Reading an antibody interface with an anti-sigma-factor antagonist

The target is an anti-sigma-factor antagonist protein from Gammaproteobacteria, or possibly one domain of it: MGVKTQVNDGVVNIYIKGNFDISCYDDFNRTLNEHLDSASKFVIDLSETTYMDSSALGMLLLLREKTGGNPAKIEFTNVTPEVMNILKVAKFDQLFTIV

The starting binder is an antibody Fv: VH: QVQLVQSGAEVKKPGSSVKVSCKASGGSIKYHSISWVRQAPGQGLEYLGEVVAIFDFANYNKKFKGRVTITADKSTSTAYMELSSLRSEDTAVYYCARLRVPSDDSDGGGAYWGQGTMVTVSS VL: DVVMTQSPLSLPVTLGQPASISCRSSQSLQYSNGDSRLNWFQQRPGQSPRRLIYKASNRASGVPDRFSGSGSGTDFTLKISRVEAEDVGVYYCMQDFGLILTFGQGTKLEIK

Modelled complex:
């Protein structure tokens, strides 16, 4: 199981371990639906993410849509160089806050 | 076993558009990336882009962005590729395929390719 | 875009002899976990391609064990330990490291 969630003071921290692809969908979608109405921010921690593809990008766009396109609602943190390259090629550094 | 079955061959005039379909038989495309690849006569393989049906998300090779549209219909398990402003150099066999290997290795590294669709562009 | 360069582009081989095909990428295909995202496909005459190797060295399901892949980073090799008549066709490397998939030019294997 590559998706873990921790909630602190309304901030939902989602940790993706290993491959971020379609295998994460059920857990990612469940976490999103469980916390969408109560979360002040979603923080996606990619420090242990070793791979991501178009399905991962699709999941992140789903999160952006469900949070109303508000860039203050979503943040990526601890991004590795290979994951940062994927995000930049997709122009996600223009859509999201990456810390 | 999943099979990808494509629509039949097309003959088109320059400046027109073509839309090729790719239907999954024996399974669903909902949770999969469907890629489109073409091969001009006697030439190698060229990637056009992909769509992930559940997210209605498409990713395009920039060489074709602006002329290619890739879509999917989850309910019919069918992906589509439309190429506009056709030229004679667009004459090729167009393939749909599942090319990305899932992280859980559920496909055993197998790639599923459609049978190909010959698109001929001539005056 | 990641450029994939194959050599040789034409490979005549005597039946029963080994064959070796090289693929180089313009940048590393290796993720921090050690996986190299390099694939090998075979296209027999008149057929759709099929995957032989994924992640540089893993044989796809149903692929004979005479096919093997090796390499990491930027340099990769496909080997056929003993070429059979059914191995005639064009072989392509493909990277799935990035969002845009790219193929090598292809290597045409023929029995001489």

The site combines a largely hydrophobic helical surface (I22, Y25, L57, G58, M59, L61, I86, A90) with polar residues such as D21, Y51, D53, S54 and E82. Target residues carry no prefix, while H: and L: mark the binder's heavy and light chains, each numbered sequentially. All structures and effects on binding described here are inferred by computation, and none has been measured. Each design is compared with its parent, the best design up to that point.

What follows from substituting R to L at position L:37 and L to W at position L:99? The arginine lies against Y51, and the CDR-L3 leucine meets D53, L57, I86 and A90. This design ranks far worse. L:L37 only grazes Y51, L:W99 loses A90, and the hydrogen bond from H:E50 to S54 disappears. Tryptophan may be too bulky here, though the design cannot separate the two substitutions.

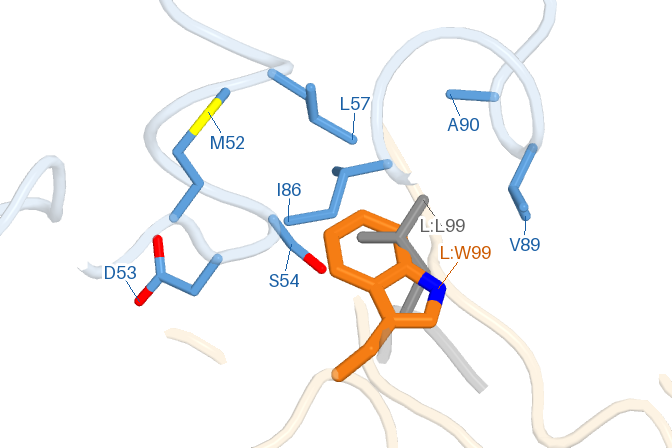
L to W at position L:99 near D53, L57, I86 and A90, with the old side chain gray, the new one orange and target residues blue. Throughout, dashed lines are the polar contacts of just the one model drawn; the description keeps to bonds found in a majority of the models.

H:A53, in CDR-H2, has no stable contact with the target. Does A to P at position H:53 matter? The ranking hardly moves, and the substitution is not kept. Proline also stays off the target, while H:S103 gains Y51 and H:R100 loses D53. The loop appears to tolerate a more rigid residue.

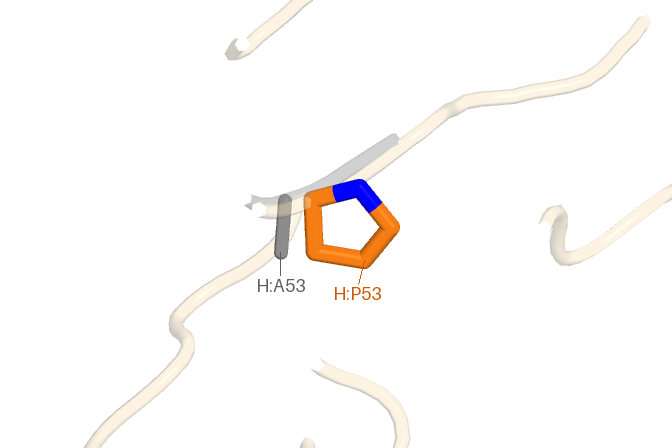
A to P at position H:53, with no target residue close enough to draw.

How does R to M at position L:37 fare, removing the charge beside Y51? By the model, binding is about as likely as before. Methionine makes no lasting target contact, which suggests that the arginine's contact with Y51 contributes little.

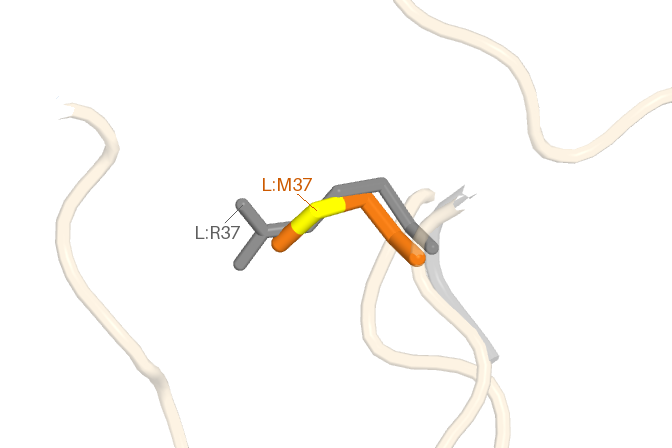
R to M at position L:37, with the old binder overlaid on the new pose and no target residue in drawing range.

In CDR-H1, H:Y31 rests against I22 and Y25. What does Y to F at position H:31 do? The design ranks about level with its parent. Phenylalanine reaches the same residues, so the aromatic ring probably does the work without needing the hydroxyl.

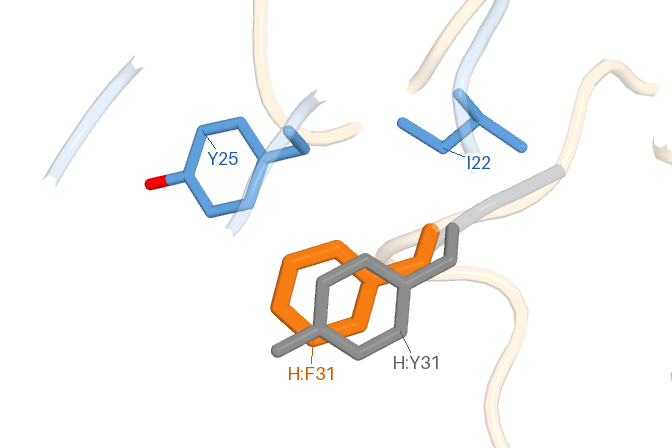
Y to F at position H:31, beside I22 and Y25.

What about F to P at position H:57 together with F to R at position L:97? H:F57 covers S54, L57 and L61, while L:F97 just brushes E82 and I86. The model finds this design far less likely to bind. It cannot be placed on the target with confidence, so its contacts are unknown. Losing an aromatic ring over the leucines, distorting CDR-H2 or adding charge near I86 could each contribute.

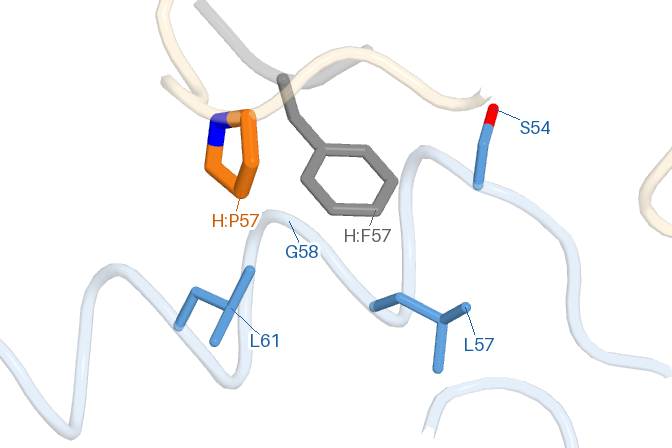
F to P at position H:57, with S54, L57, G58 and L61.

The parent is still the starting design, in which L:Y31 of CDR-L1 touches T50, Y51 and E82. How does Y to L at position L:31 compare? It ranks better and becomes the parent. Leucine retains only Y51, and H:R100 loses D53, so the contacts do not explain the gain. A smaller aliphatic side chain may simply sit more comfortably against the ring of Y51.

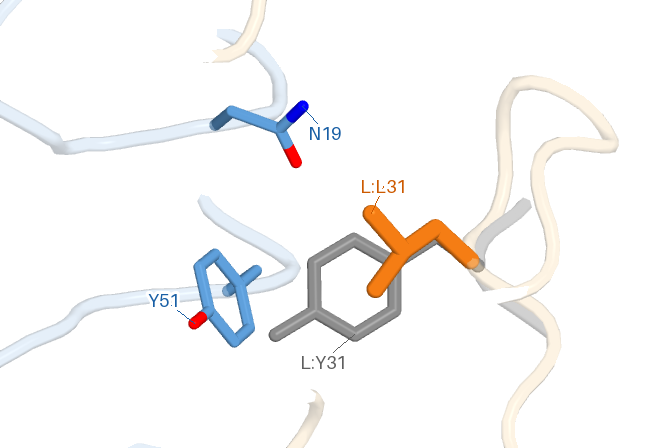
Y to L at position L:31 near N19 and Y51, with the old binder overlaid on the new pose.

H:E50 sits against S54 and forms a hydrogen bond with it. What is the effect of E to N at position H:50? Binding becomes less likely, by the model. Asparagine preserves the hydrogen bond but loses the packing, while H:R100 regains D53 and L:R37 bonds to Y51. Glutamate's longer reach or its charge may make it the better partner for the serine hydroxyl.

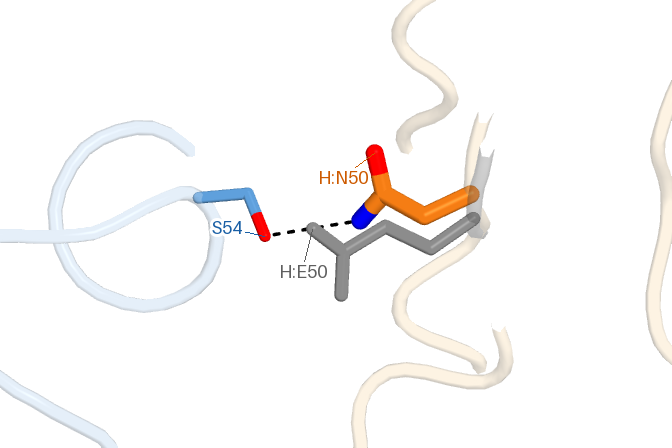
E to N at position H:50, beside S54.

Where does I to W at position H:54 rank, given that the isoleucine leans on Y25? It ranks worse than the parent. Tryptophan stays against Y25 and adds a hydrogen bond to it, H:Y31 gains a backbone hydrogen bond to S55, and L:L99 reaches A90. These gains leave the decline unexplained, although fitting the large ring might strain the loop.

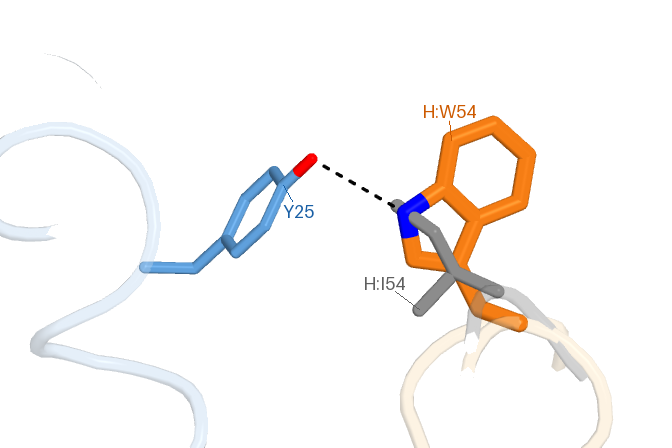
I to W at position H:54, beside Y25.

In this parent, L:L99 contacts D53 and L57. What comes of L to H at position L:99? The design is less likely to bind, by the model. Histidine gives up those residues and touches V89 instead. A flat, polar ring probably matches the surface around L57 less well than a branched hydrocarbon does.

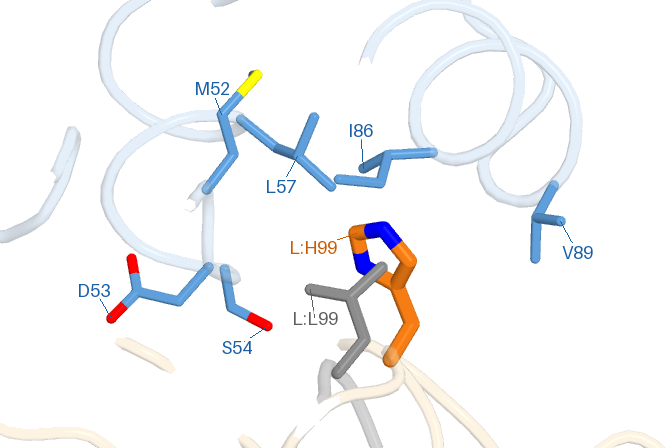
L to H at position L:99, among D53, L57, I86 and V89.

H:V52 lies over S54 and S55. Does V to T at position H:52 change anything? The rank is essentially unchanged, and valine stays. Threonine only skims the serines. It has nearly the shape of valine, and its hydroxyl seems to find no useful partner on the target.

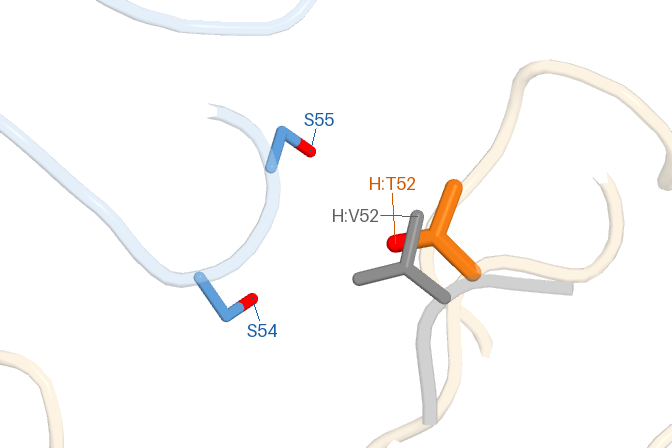
V to T at position H:52, beside S54 and S55.

What happens with F to P at position H:55 plus S to T at position H:103? The phenylalanine spans Y25, S55, G58, M59 and L62. The serine touches N19 and hydrogen bonds to D21 and S23, with a backbone bond to D21 as well. The result ranks far worse, and no reliable arrangement of the complex emerges. Removing the ring from its broad hydrophobic seat is a plausible cause, but threonine's added branch may share the blame.

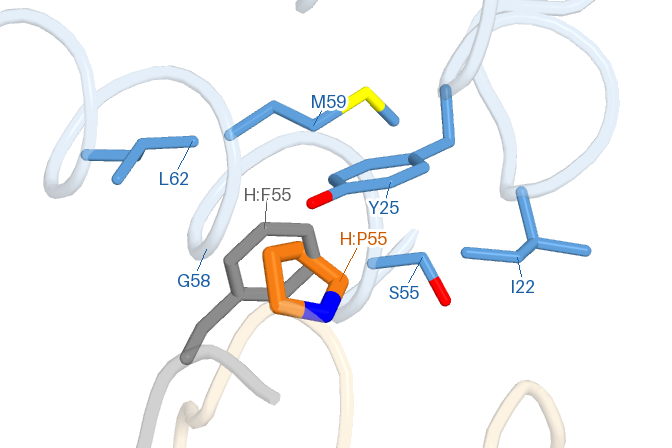
F to P at position H:55, with I22, Y25, S55, G58, M59 and L62.

L:L101, in CDR-L3, makes no persistent target contact. How does L to F at position L:101 turn out? By the model it is more likely to bind, and it becomes the parent. Phenylalanine does not engage the target either, but H:R100 now lies against D53 and hydrogen bonds to S54. The larger side chain may act indirectly, adjusting packing within the antibody so that CDR-H3 is better placed.

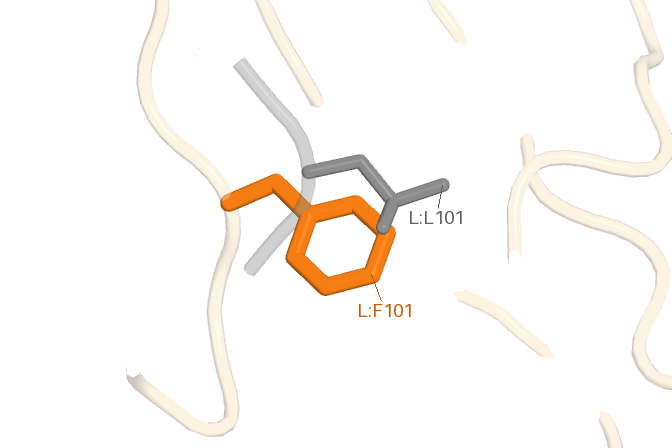
L to F at position L:101, with no target residue near enough to show.

What does P to H at position H:102 bring, where the proline only grazes D21? The design ranks about the same and is set aside. Histidine reaches I22, and L:F97 settles against E82. Any benefit may be offset by the loss of proline's rigidity.

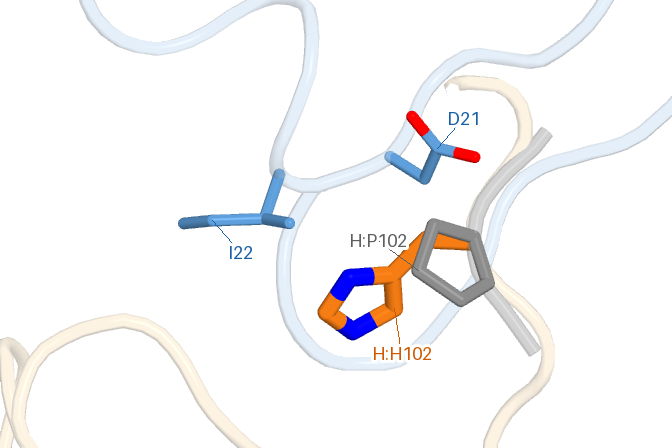
P to H at position H:102, near D21 and I22.

L:L99 now rests on S54 and L57. How does the model judge L to Y at position L:99? It finds binding far less likely. Tyrosine holds L57 but loses S54. Taken with histidine and, less cleanly, tryptophan, this suggests a space that suits a compact aliphatic side chain and accommodates rigid rings poorly.

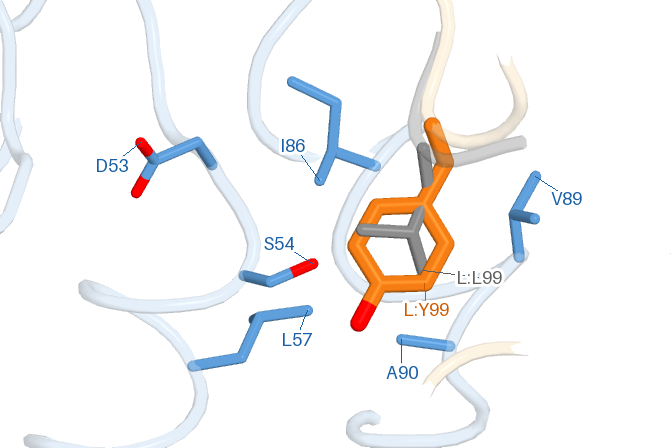
L to Y at position L:99, among S54, L57, I86, V89 and A90.

Neither H:A53 nor H:S106 touches the target consistently. What results from A to P at position H:53 combined with S to T at position H:106? This design ranks better, and both substitutions pass into the parent. The new residues remain off the target, yet H:F55 and H:P102 gain contact with I22, and H:D104 with S23. A subtle reshaping of the loops is a likely reason. Proline alone was neutral in an earlier parent, but threonine has no separate test, so neither can take sole credit.

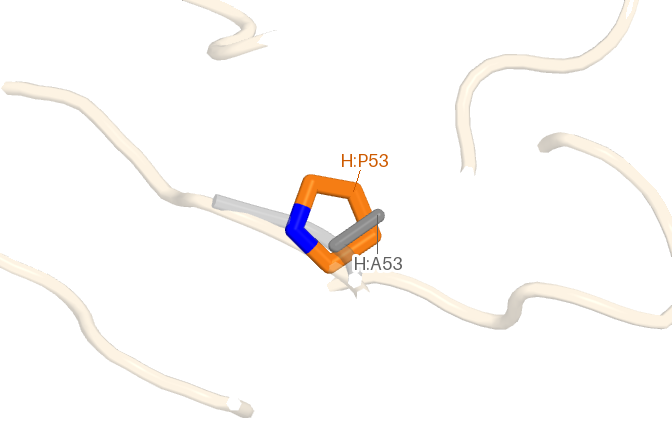
A to P at position H:53, with no target residue within drawing distance.

H:S103 hydrogen bonds to D21 through both its backbone and its side chain. Where does S to R at position H:103 leave the design? It is about as likely to bind, by the model, and serine stays. Arginine keeps the backbone bond, touches N19 and bonds to the backbone of K17. The side-chain bond to D21 goes, and L:L99 loses A90, so gains and losses may cancel.

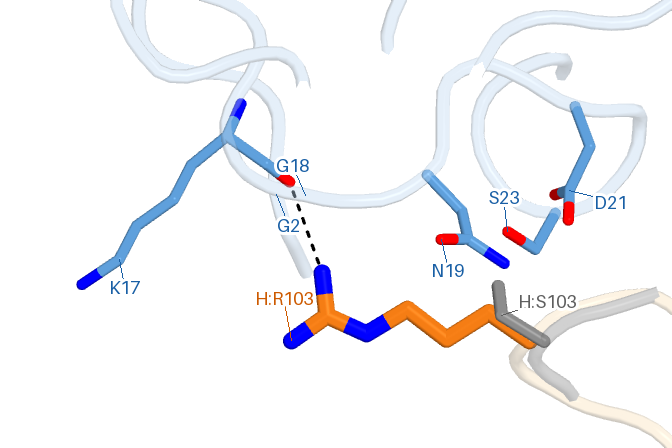
S to R at position H:103, near K17, N19, D21 and S23.

What of R to L at position L:37 paired with D to S at position L:96? The arginine lies against Y51, to which the aspartate makes a backbone hydrogen bond. The pair ranks about even with the parent and is not carried forward. Both interactions survive, L:F97 adds a backbone bond to Y51, and H:F55 reaches L62. Meanwhile H:R100 loses its bond to Y51, and L:L99 loses A90. A backbone bond needs no particular side chain, which may explain the tolerance at L:96.

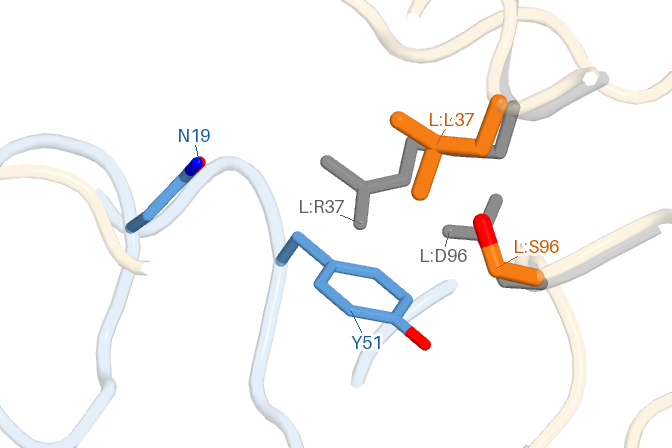
R to L at position L:37 and D to S at position L:96, near N19 and Y51.

L:S32 holds E82 through backbone and side-chain hydrogen bonds. How does S to F at position L:32 compare? The rank stays about where it was, and so the parent stands. Phenylalanine exchanges those bonds for contact with E48, T49, T50 and T80, while H:F57 loses G58. The newly covered surface seems to compensate for the lost polar interactions.

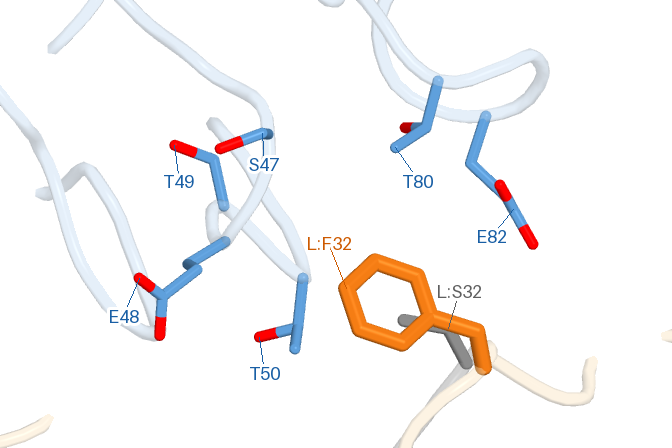
S to F at position L:32, with E48, T49, T50, T80 and E82.

The best design overall carries Y to L at position L:31, L to F at position L:101, A to P at position H:53 and S to T at position H:106. It ranks far better than the start, and its interface is predicted with confidence.

Its sequence is: VH: QVQLVQSGAEVKKPGSSVKVSCKASGGSIKYHSISWVRQAPGQGLEYLGEVVPIFDFANYNKKFKGRVTITADKSTSTAYMELSSLRSEDTAVYYCARLRVPSDDTDGGGAYWGQGTMVTVSS VL: DVVMTQSPLSLPVTLGQPASISCRSSQSLQLSNGDSRLNWFQQRPGQSPRRLIYKASNRASGVPDRFSGSGSGTDFTLKISRVEAEDVGVYYCMQDFGLIFTFGQGTKLEIK

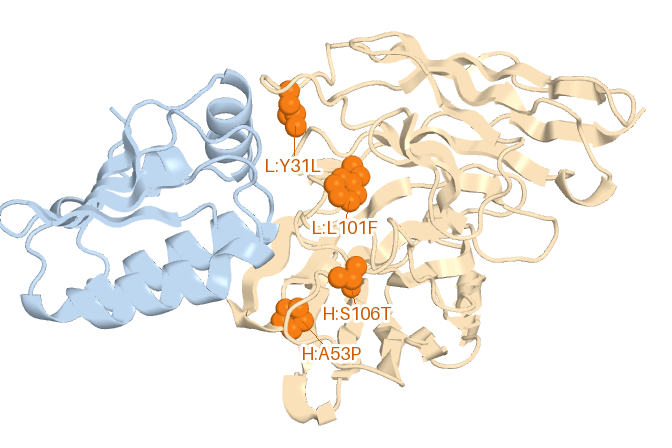
The whole final complex, with the target pale blue, the binder pale orange and side chains that differ from the start as orange spheres.

Against this target, the predictions favor hydrophobic side chains over the helices: H:F55 across I22, Y25, G58 and M59, H:F57 along L57 and L61, and either tyrosine or phenylalanine at H:31. They prefer moderate aliphatic residues in three places, with isoleucine at H:54 against Y25, leucine at L:31 against Y51 and leucine at L:99 against L57. The modelled polar contacts run from H:E50 to S54, H:R100 to Y51 and S54, H:S103 to D21, L:S32 to E82 and the backbone of L:96 to Y51. Glutamate is favored over asparagine at H:50, whereas H:52, H:102, H:103, L:32 and L:37 tolerate their single substitutions.

The predictions also reward residues that may shape the loops without touching the target, namely L:F101 and the pair H:P53 and H:T106. They argue against rings at L:99 and tryptophan at H:54. Proline at H:55 or H:57 also looks risky, though each appears only alongside another substitution. Added contacts alone are a poor guide to which design the model will favor.